The starting design was a 65-residue minibinder that laid two helices against its target, a GreA/GreB transcription elongation factor C-terminal domain-containing protein from Bacteriovoracales.

Target sequence: MDKKEIVKDLLAQLNTELEKAKAAYNTAKNTTQDADNKAESKWDTRSIEAGYLAGAQKVRVDELEMDINVIEELSDSALNKKPTVGIGSLVEIKHNDTVRKYFIAPAAGGFMVNIGGEVALVISVFSPIGNEVLDLVDGDSFEVETGDNTREYEVISYT

Starting binder sequence: QSAKEAQKAALRRRYESEYRYDKENLEKYMEKQKDSDDKEEVENTKQIYLDAMEYRLKKIEELSQ

Folding the sequences together gives this model.
């Protein structure tokens, strides 16, 4: 997988989510303005509820814009192979008999990227796997503890 | 204003954002895969998301104290 294509596809997905969030924010904002213009009282429930929805949507827009900026700041040098796994690494990790590809990102974990039929899961450093895999090399193992379970992972290779 | 408290609040918001991404992407994944014949792969993928979501909720709780 080409890491520049992973970043490009992640940004495309994030921008799609941003446009959805902006549309929802604009709808909520316009509803508030329409309700205010038609309201005979500022205690009109529809205007109050629209204001809360618009506030929540603005937070989501701001978060998406911040994460897009963080991902866009990944330079070509940040994507180069490093002496150990870090941000910008594409890592093959084994759990049981299954090997998966993970792209270690500074934000926006949880997205799946499909490039030419190959799938990578984007994970942030704020995730269990992303946090534990930092500074490891091929052949290193790590564990993730969640509730009563412990899962063992092995770094197979990275770029 | 404490720089330490501002940093803690920013970190909490980071985990909240990551939780939202996981939840939304898991929902999309499960919908796309609801008729999949590879039940083991779907369950394994679901557990990766659930583990991440649980981790993030734990961090949010710690950062809210």
């Amino acid at each position: 997988m080409d890491k520049k294509e992973i970043v490009k596809d992640l940004l495309a997905q994030l921008n799609t989510e941003l446009e959805k969030a902006k549309a929802a924010y604009n709808t909520a904002k316009n509803t508030t303005q329409d309700a205010d213009n038609k309201a005979e009282s500022k205690w009109d429930t529809r205007s109050i509820e629209a204001g809360y929805l618009a506030g929540a949507q603005k937070v989501r827009v701001d978060e998406l814009e911040m994460d897009i900026n963080v991902i866009e700041e990944l330079s070509d040098s940040a994507l180069n192979k490093k002496p150990t796994v870090g941000i910008g690494s594409l890592v093959e990790i084994k759990h049981n008999d299954t090997v998966r590809k993970y792209f270690i990102a500074p934000a926006a974990g949880g997205f799946m990227v499909n490039i030419g039929g190959e799938v990578a899961l984007v994970i942030s450093v704020f995730s269990p796997i992303g946090n534990e895999v930092l500074d490891l090399v091929d052949g290193d193992s790590f564990e993730v503890e969640t509730g009563d379970n412990t899962r063992e992972y092995e770094v197979i290779s990275y770029t | 204003q404490s720089a330490k408290e501002a940093q803690k609040a920013a970190l909490r918001r980071r985990y909240e954002s990551e939780y939202r991404y996981d939840k939304e992407n898991l929902e999309k994944y499960m919908e796309k895969q609801k008729d999949s014949d590879d039940k083991e792969e779907v369950e394994n993928t679901k557990q990766i998301y659930l583990d991440a979501m649980e981790y993030r909720l734990k961090k949010i709780e710690e950062l809210s104290q």

On the binder's first helix, Y21 sat among target L14, L64, A108 and F111, while L11, R14 and Y15 gathered around target F126. The second helix ran past target R100, R151 and T146 and set its Y55 against the loop bearing F126. All structures and binding outcomes described here were predicted by computer, and none was measured. Each mutant was compared with the parent, the best design up to that point.

The first edit, E24V, replaced a binder glutamate that formed a salt bridge with target R60 but also lay near the negative charge of target E17. Predicted affinity was essentially unchanged, and the parent was kept. The valine made no lasting contact, so losing an attraction and a repulsion together may have evened out.

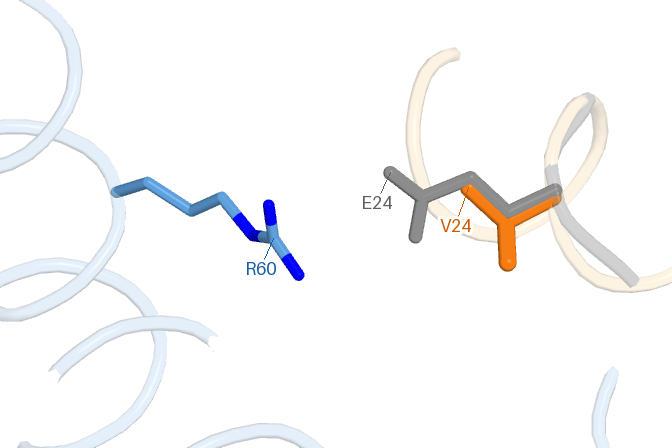
E24V beside target R60, with the old side chain in gray, the new one in orange and the target in blue. The close-ups each come from a single predicted structure, whose polar contacts are dashed; the text goes by what most predictions agree on, which may be fewer bonds.

Y21I and N25F were made together on the first helix. Besides its nonpolar contacts, Y21 had hydrogen-bonded to target D67, while N25 had bonded to the backbone of target G110 and touched F111. The mutant ranked far lower and was discarded. It could not be placed reliably on the target. Both edits removed hydrogen-bonding groups and reshaped the surface facing target F111, so either could have been responsible.

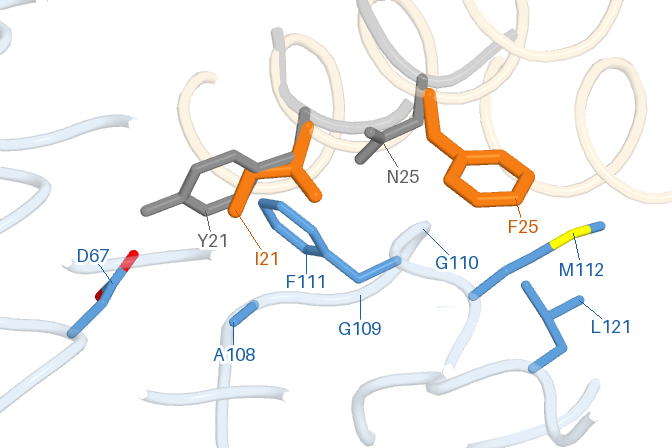
Y21I and N25F, overlaid on the parent's pose near target D67, A108, G110 and F111.

S17R lengthened a first-helix serine that only grazed target E63 and D67. This mutant ranked level with the parent and was not adopted. The arginine formed salt bridges with both acidic residues, but exposed ion pairs often repay little more than the cost of shedding water and ordering a long side chain.

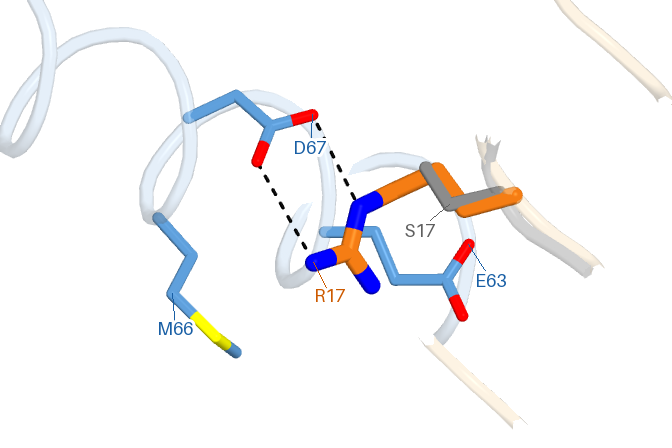
S17R with target E63, M66 and D67.

The next mutant combined S17H, at that same serine, with E18Y. Binder E18 had hydrogen-bonded to target S124 and the backbone of A108 and G109, though it lay near the like charge of D67. Binding was predicted to be about the same, and the parent stayed. The histidine bonded to target D67 and touched E63 and L64, whereas the tyrosine hardly engaged. The new contacts and reduced repulsion may have offset the lost bonds.

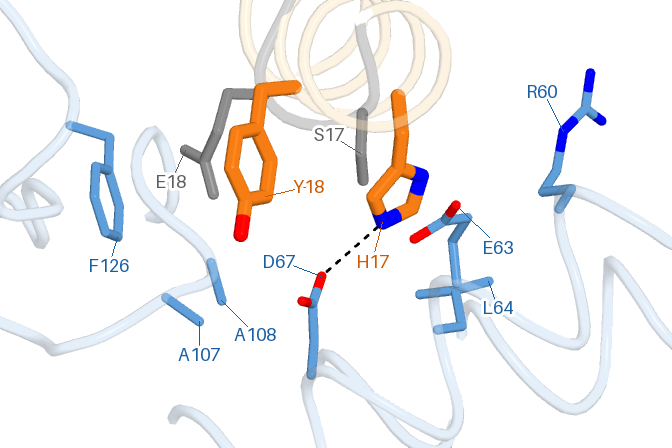
S17H and E18Y among target E63, L64, D67, A107 and A108.

R14Q and N44D altered both helices. Binder R14 had paired with target D67 and leaned on F126, while N44 scarcely reached target R100. The mutant was predicted to bind more tightly and became the parent. Q14 retained the F126 contact, and D44 formed salt bridges with target R100 and R151. Placing an acid beside those arginines plausibly helped, although neither edit was tested alone.

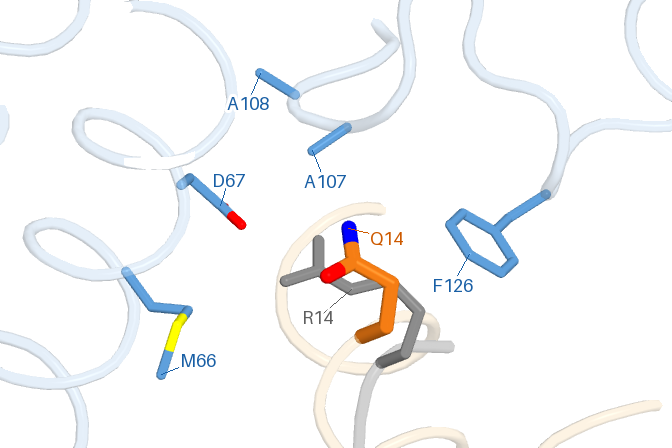
R14Q near target D67 and F126.

Y21W enlarged the binder tyrosine lying against target L64, D67, A108 and F111. It came with E54I, at a second-helix glutamate that touched target T146 and bonded to the backbone of G147. Predicted affinity fell sharply, and both edits were dropped. The tryptophan still bonded to D67 but touched target E17 in place of A108, and the isoleucine kept only T146. Binder Y49 also lost contact with target M112 and L121. An oversized ring, the missing backbone bond, or both could account for the fall.

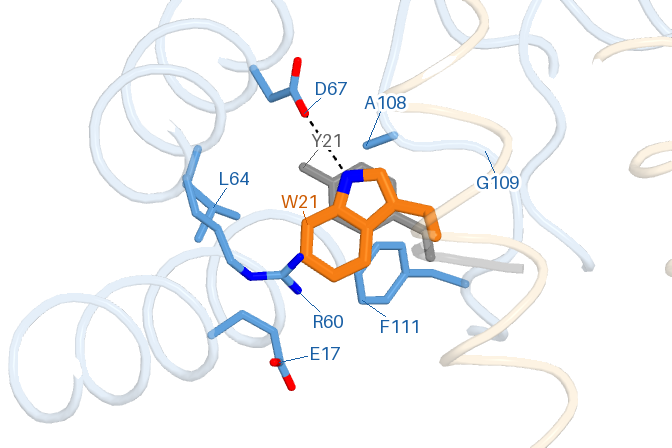
Y21W with target E17, L64, D67, A108 and F111.

N25Q and Y49T changed binder residues on separate helices that both hydrogen-bonded to the backbone of target G110. N25 also touched target F111, and Y49 touched M112 and L121. This pair was predicted to bind much more weakly and was rejected. No dependable bound arrangement emerged. Backbone hydrogen bonds demand precise reach, which a longer amide or a much shorter hydroxyl side chain may have lacked.

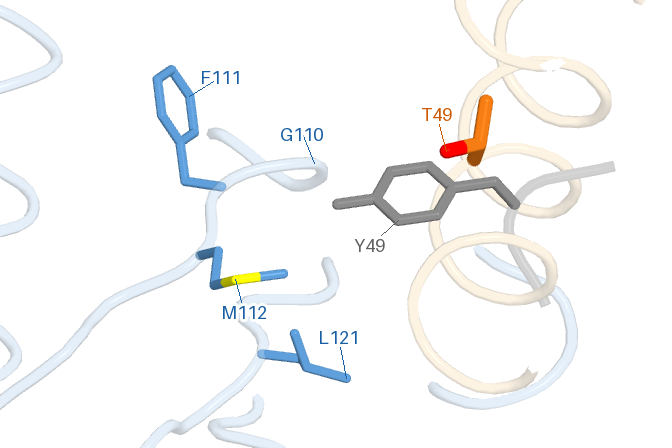
Y49T beside target G110, F111, M112 and L121.

S17R then returned alongside T45I. In the parent, binder S17 rested on target E63, and T45, on the second helix, hydrogen-bonded to target R100. The mutant ranked higher, and both edits were carried forward. R17 formed a salt bridge with target D67, while I45 lay against R100 and L121. Binder I48 and A52 gained contacts with target L121 and P128, respectively. Since S17R alone had made little difference, the added nonpolar packing seemed the likelier cause, though that earlier test used a different parent.

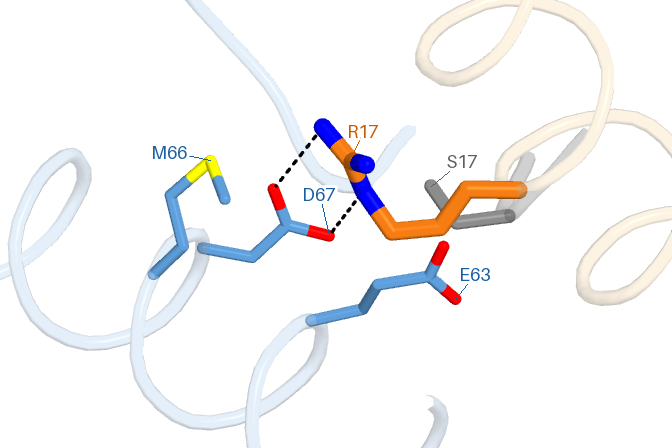
S17R facing target E63, M66 and D67.

Q14R and I45T restored starting residues, replacing a glutamine that touched target F126 and the isoleucine against target R100 and L121. Predicted affinity was lower, so the parent stood. T45 regained its hydrogen bond to R100 but did not reach L121, and R14 touched F126 without recovering its salt bridge. The result fitted a preference for nonpolar packing at position 45, without separating the edits.

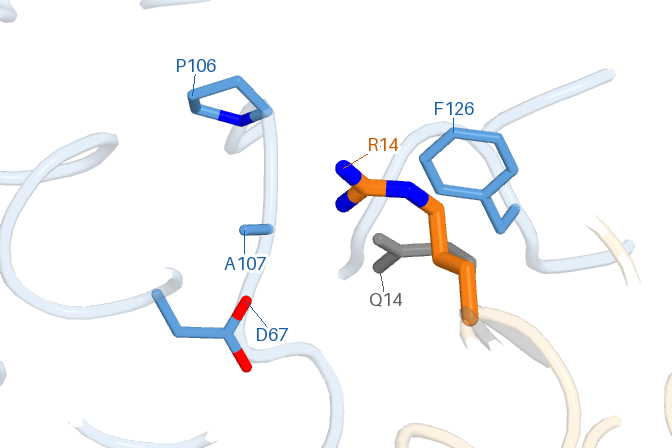
Q14R near target D67, A107 and F126.

L11I and Y29I altered opposite ends of the first helix's contact surface, where L11 met target F126 and Y29 met target M112. The mutant was predicted to bind worse and was set aside. I29 still reached M112, but I11 had no stable partner, and binder Y49 lost M112 as I45 gained it. Poorer coverage of F126 may have mattered, as may isoleucine's branching close to the helical backbone.

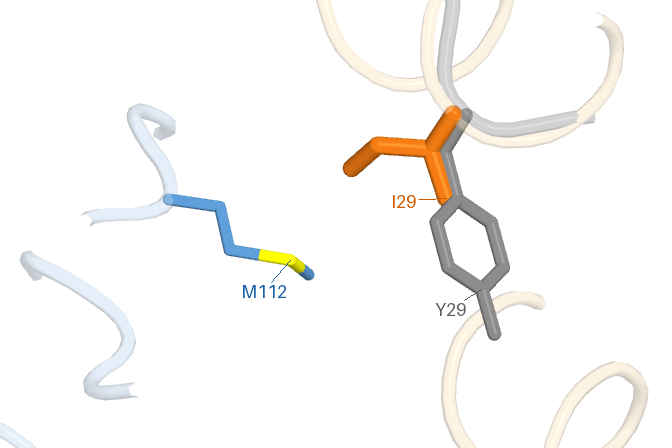
Y29I beside target M112.

Y21N, made alone, removed the binder ring that lay against target L64, A108 and F111 and bonded to D67. It ranked lower and was not kept. The asparagine hydrogen-bonded to target R60 and D67 and still touched F111, but no longer reached L64 or A108. Polar bonds apparently could not replace a ring filling this largely nonpolar site.

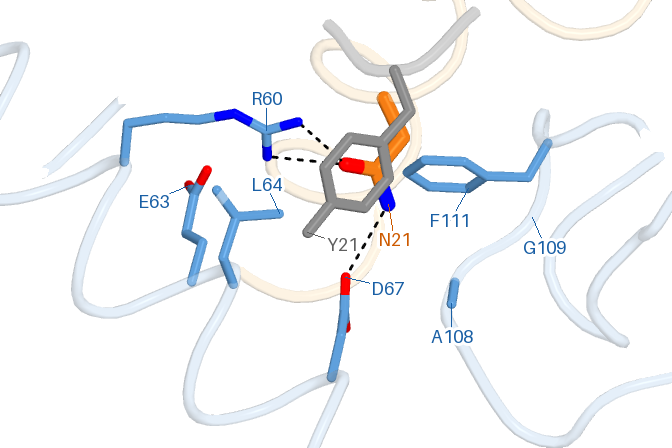
Y21N among target R60, L64, D67, A108 and F111.

On the second helix, Y55L replaced a tyrosine spanning target F126, S127 and P128. Weaker binding was predicted, and the tyrosine stayed. The leucine reached only P128, and binder E18 also lost touch with F126. The broad aromatic face probably covered this loop better than a compact aliphatic group could.

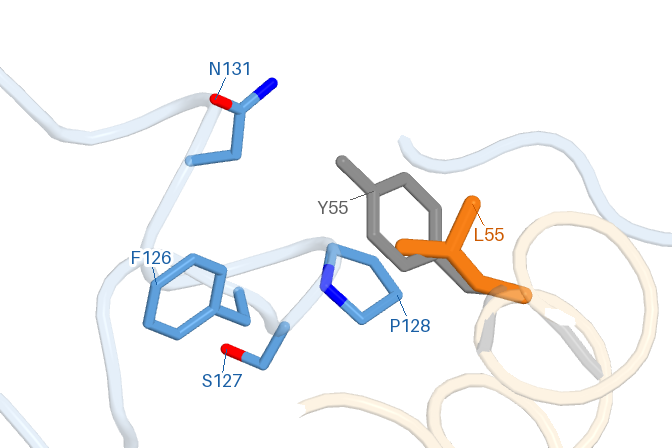
Y55L with target F126, S127 and P128.

The neighboring edit, R56Q, changed a binder arginine that bonded to the backbone of target F126 and touched S127. Predicted affinity was higher, making this mutant the parent. The glutamine preserved the backbone bond without the S127 contact. Elsewhere, binder E18 and I45 gained contacts with target A107 and M112, while losses included binder N25's bond to target G110 and L11's contact with F126. A shorter, neutral donor may have suited the uncharged loop, but these mixed shifts did not clearly explain the gain.

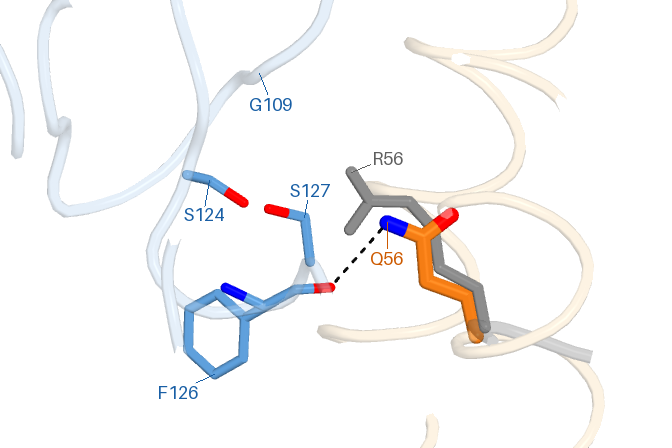
R56Q near target S124, F126 and S127.

R17K and D44E each preserved a charge. Binder R17 had touched target E63 and paired with D67, while D44 had bonded to target H95 and paired with R100 and R151. The ranking hardly moved, and the parent was retained. K17 kept the salt bridge and added target M66, and E44 held H95 and R151 but lost R100. These charged sites seemed to tolerate some variation in shape.

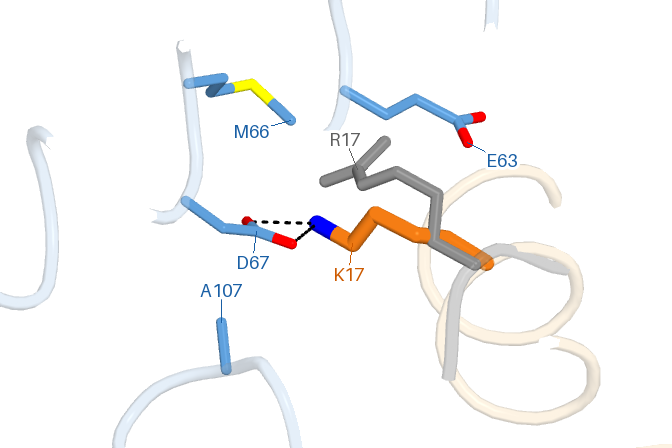
R17K with target E63, M66 and D67.

E18K and Y55Q came next. Binder E18 had bonded to target S124 and the backbone of A108 and G109, and Y55 had covered target F126 through P128. The mutant was predicted to bind far worse and was discarded. Its position on the target was too uncertain to assign contacts. Lysine cannot accept hydrogen bonds as glutamate does, and glutamine lacks a ring, so both helices may have lost their hold at once.

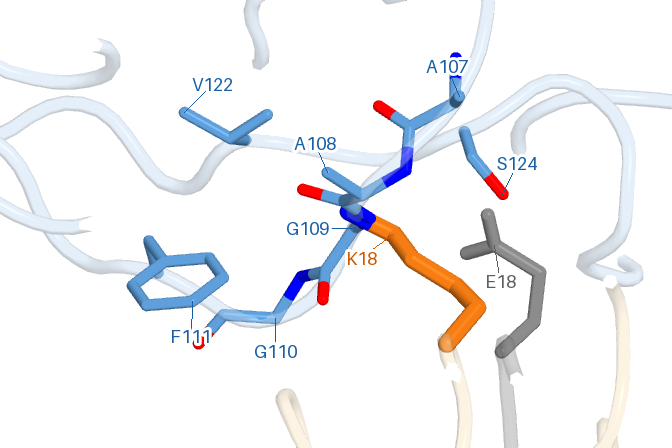
E18K, overlaid on the parent's pose near target A108, G109 and S124.

D51V replaced a second-helix aspartate that touched target V144, hydrogen-bonded to T146 and formed a salt bridge with R151. Predicted affinity stayed about level, leaving the parent in place. The valine touched only T146, and binder Q47 and E54 lost contacts too. The contacts did not explain why these losses cost so little.

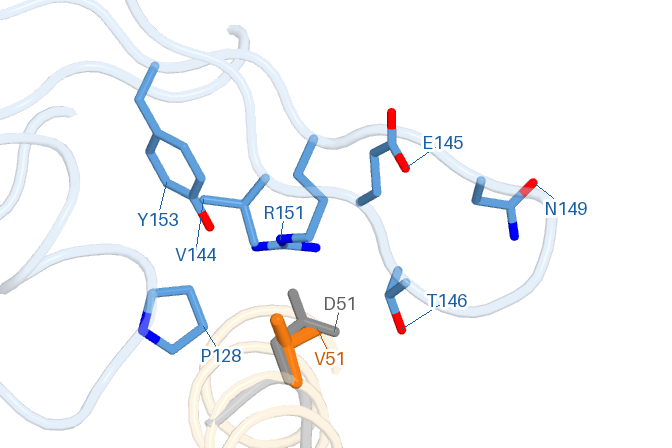
D51V beside target V144, T146 and R151.

The best design overall carried R14Q, S17R, N44D, T45I and R56Q. It ranked far higher than the starting design, and its interface was predicted with confidence.

Final binder sequence: QSAKEAQKAALRRQYEREYRYDKENLEKYMEKQKDSDDKEEVEDIKQIYLDAMEYQLKKIEELSQ

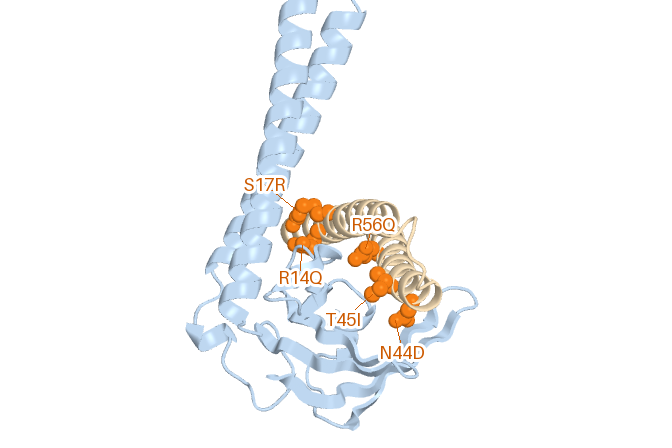
The final complex, with the target in pale blue, the binder in pale orange and the side chains changed from the start as orange spheres.

Against this target, the predictions favored tyrosine at binder position 21, filling the site between target L64, A108 and F111, and at position 55, covering target F126 through P128. Smaller replacements at either position ranked lower on their own. The predictions also preferred neutral glutamine to arginine at 56. Paired edits suggested, less directly, an acid at 44 facing target R100 and R151, a nonpolar side chain at 45 near target L121 and M112, and keeping binder N25 and Y49 against target G110.

Binder positions 17, 24 and 51 were more forgiving, and adding or removing salt bridges there did little by itself. The changes to avoid were shrinking the key tyrosines, reshaping the residues facing target G110 and, on the evidence of paired edits only, placing tryptophan at 21, lysine at 18, or isoleucines at 11 and 29.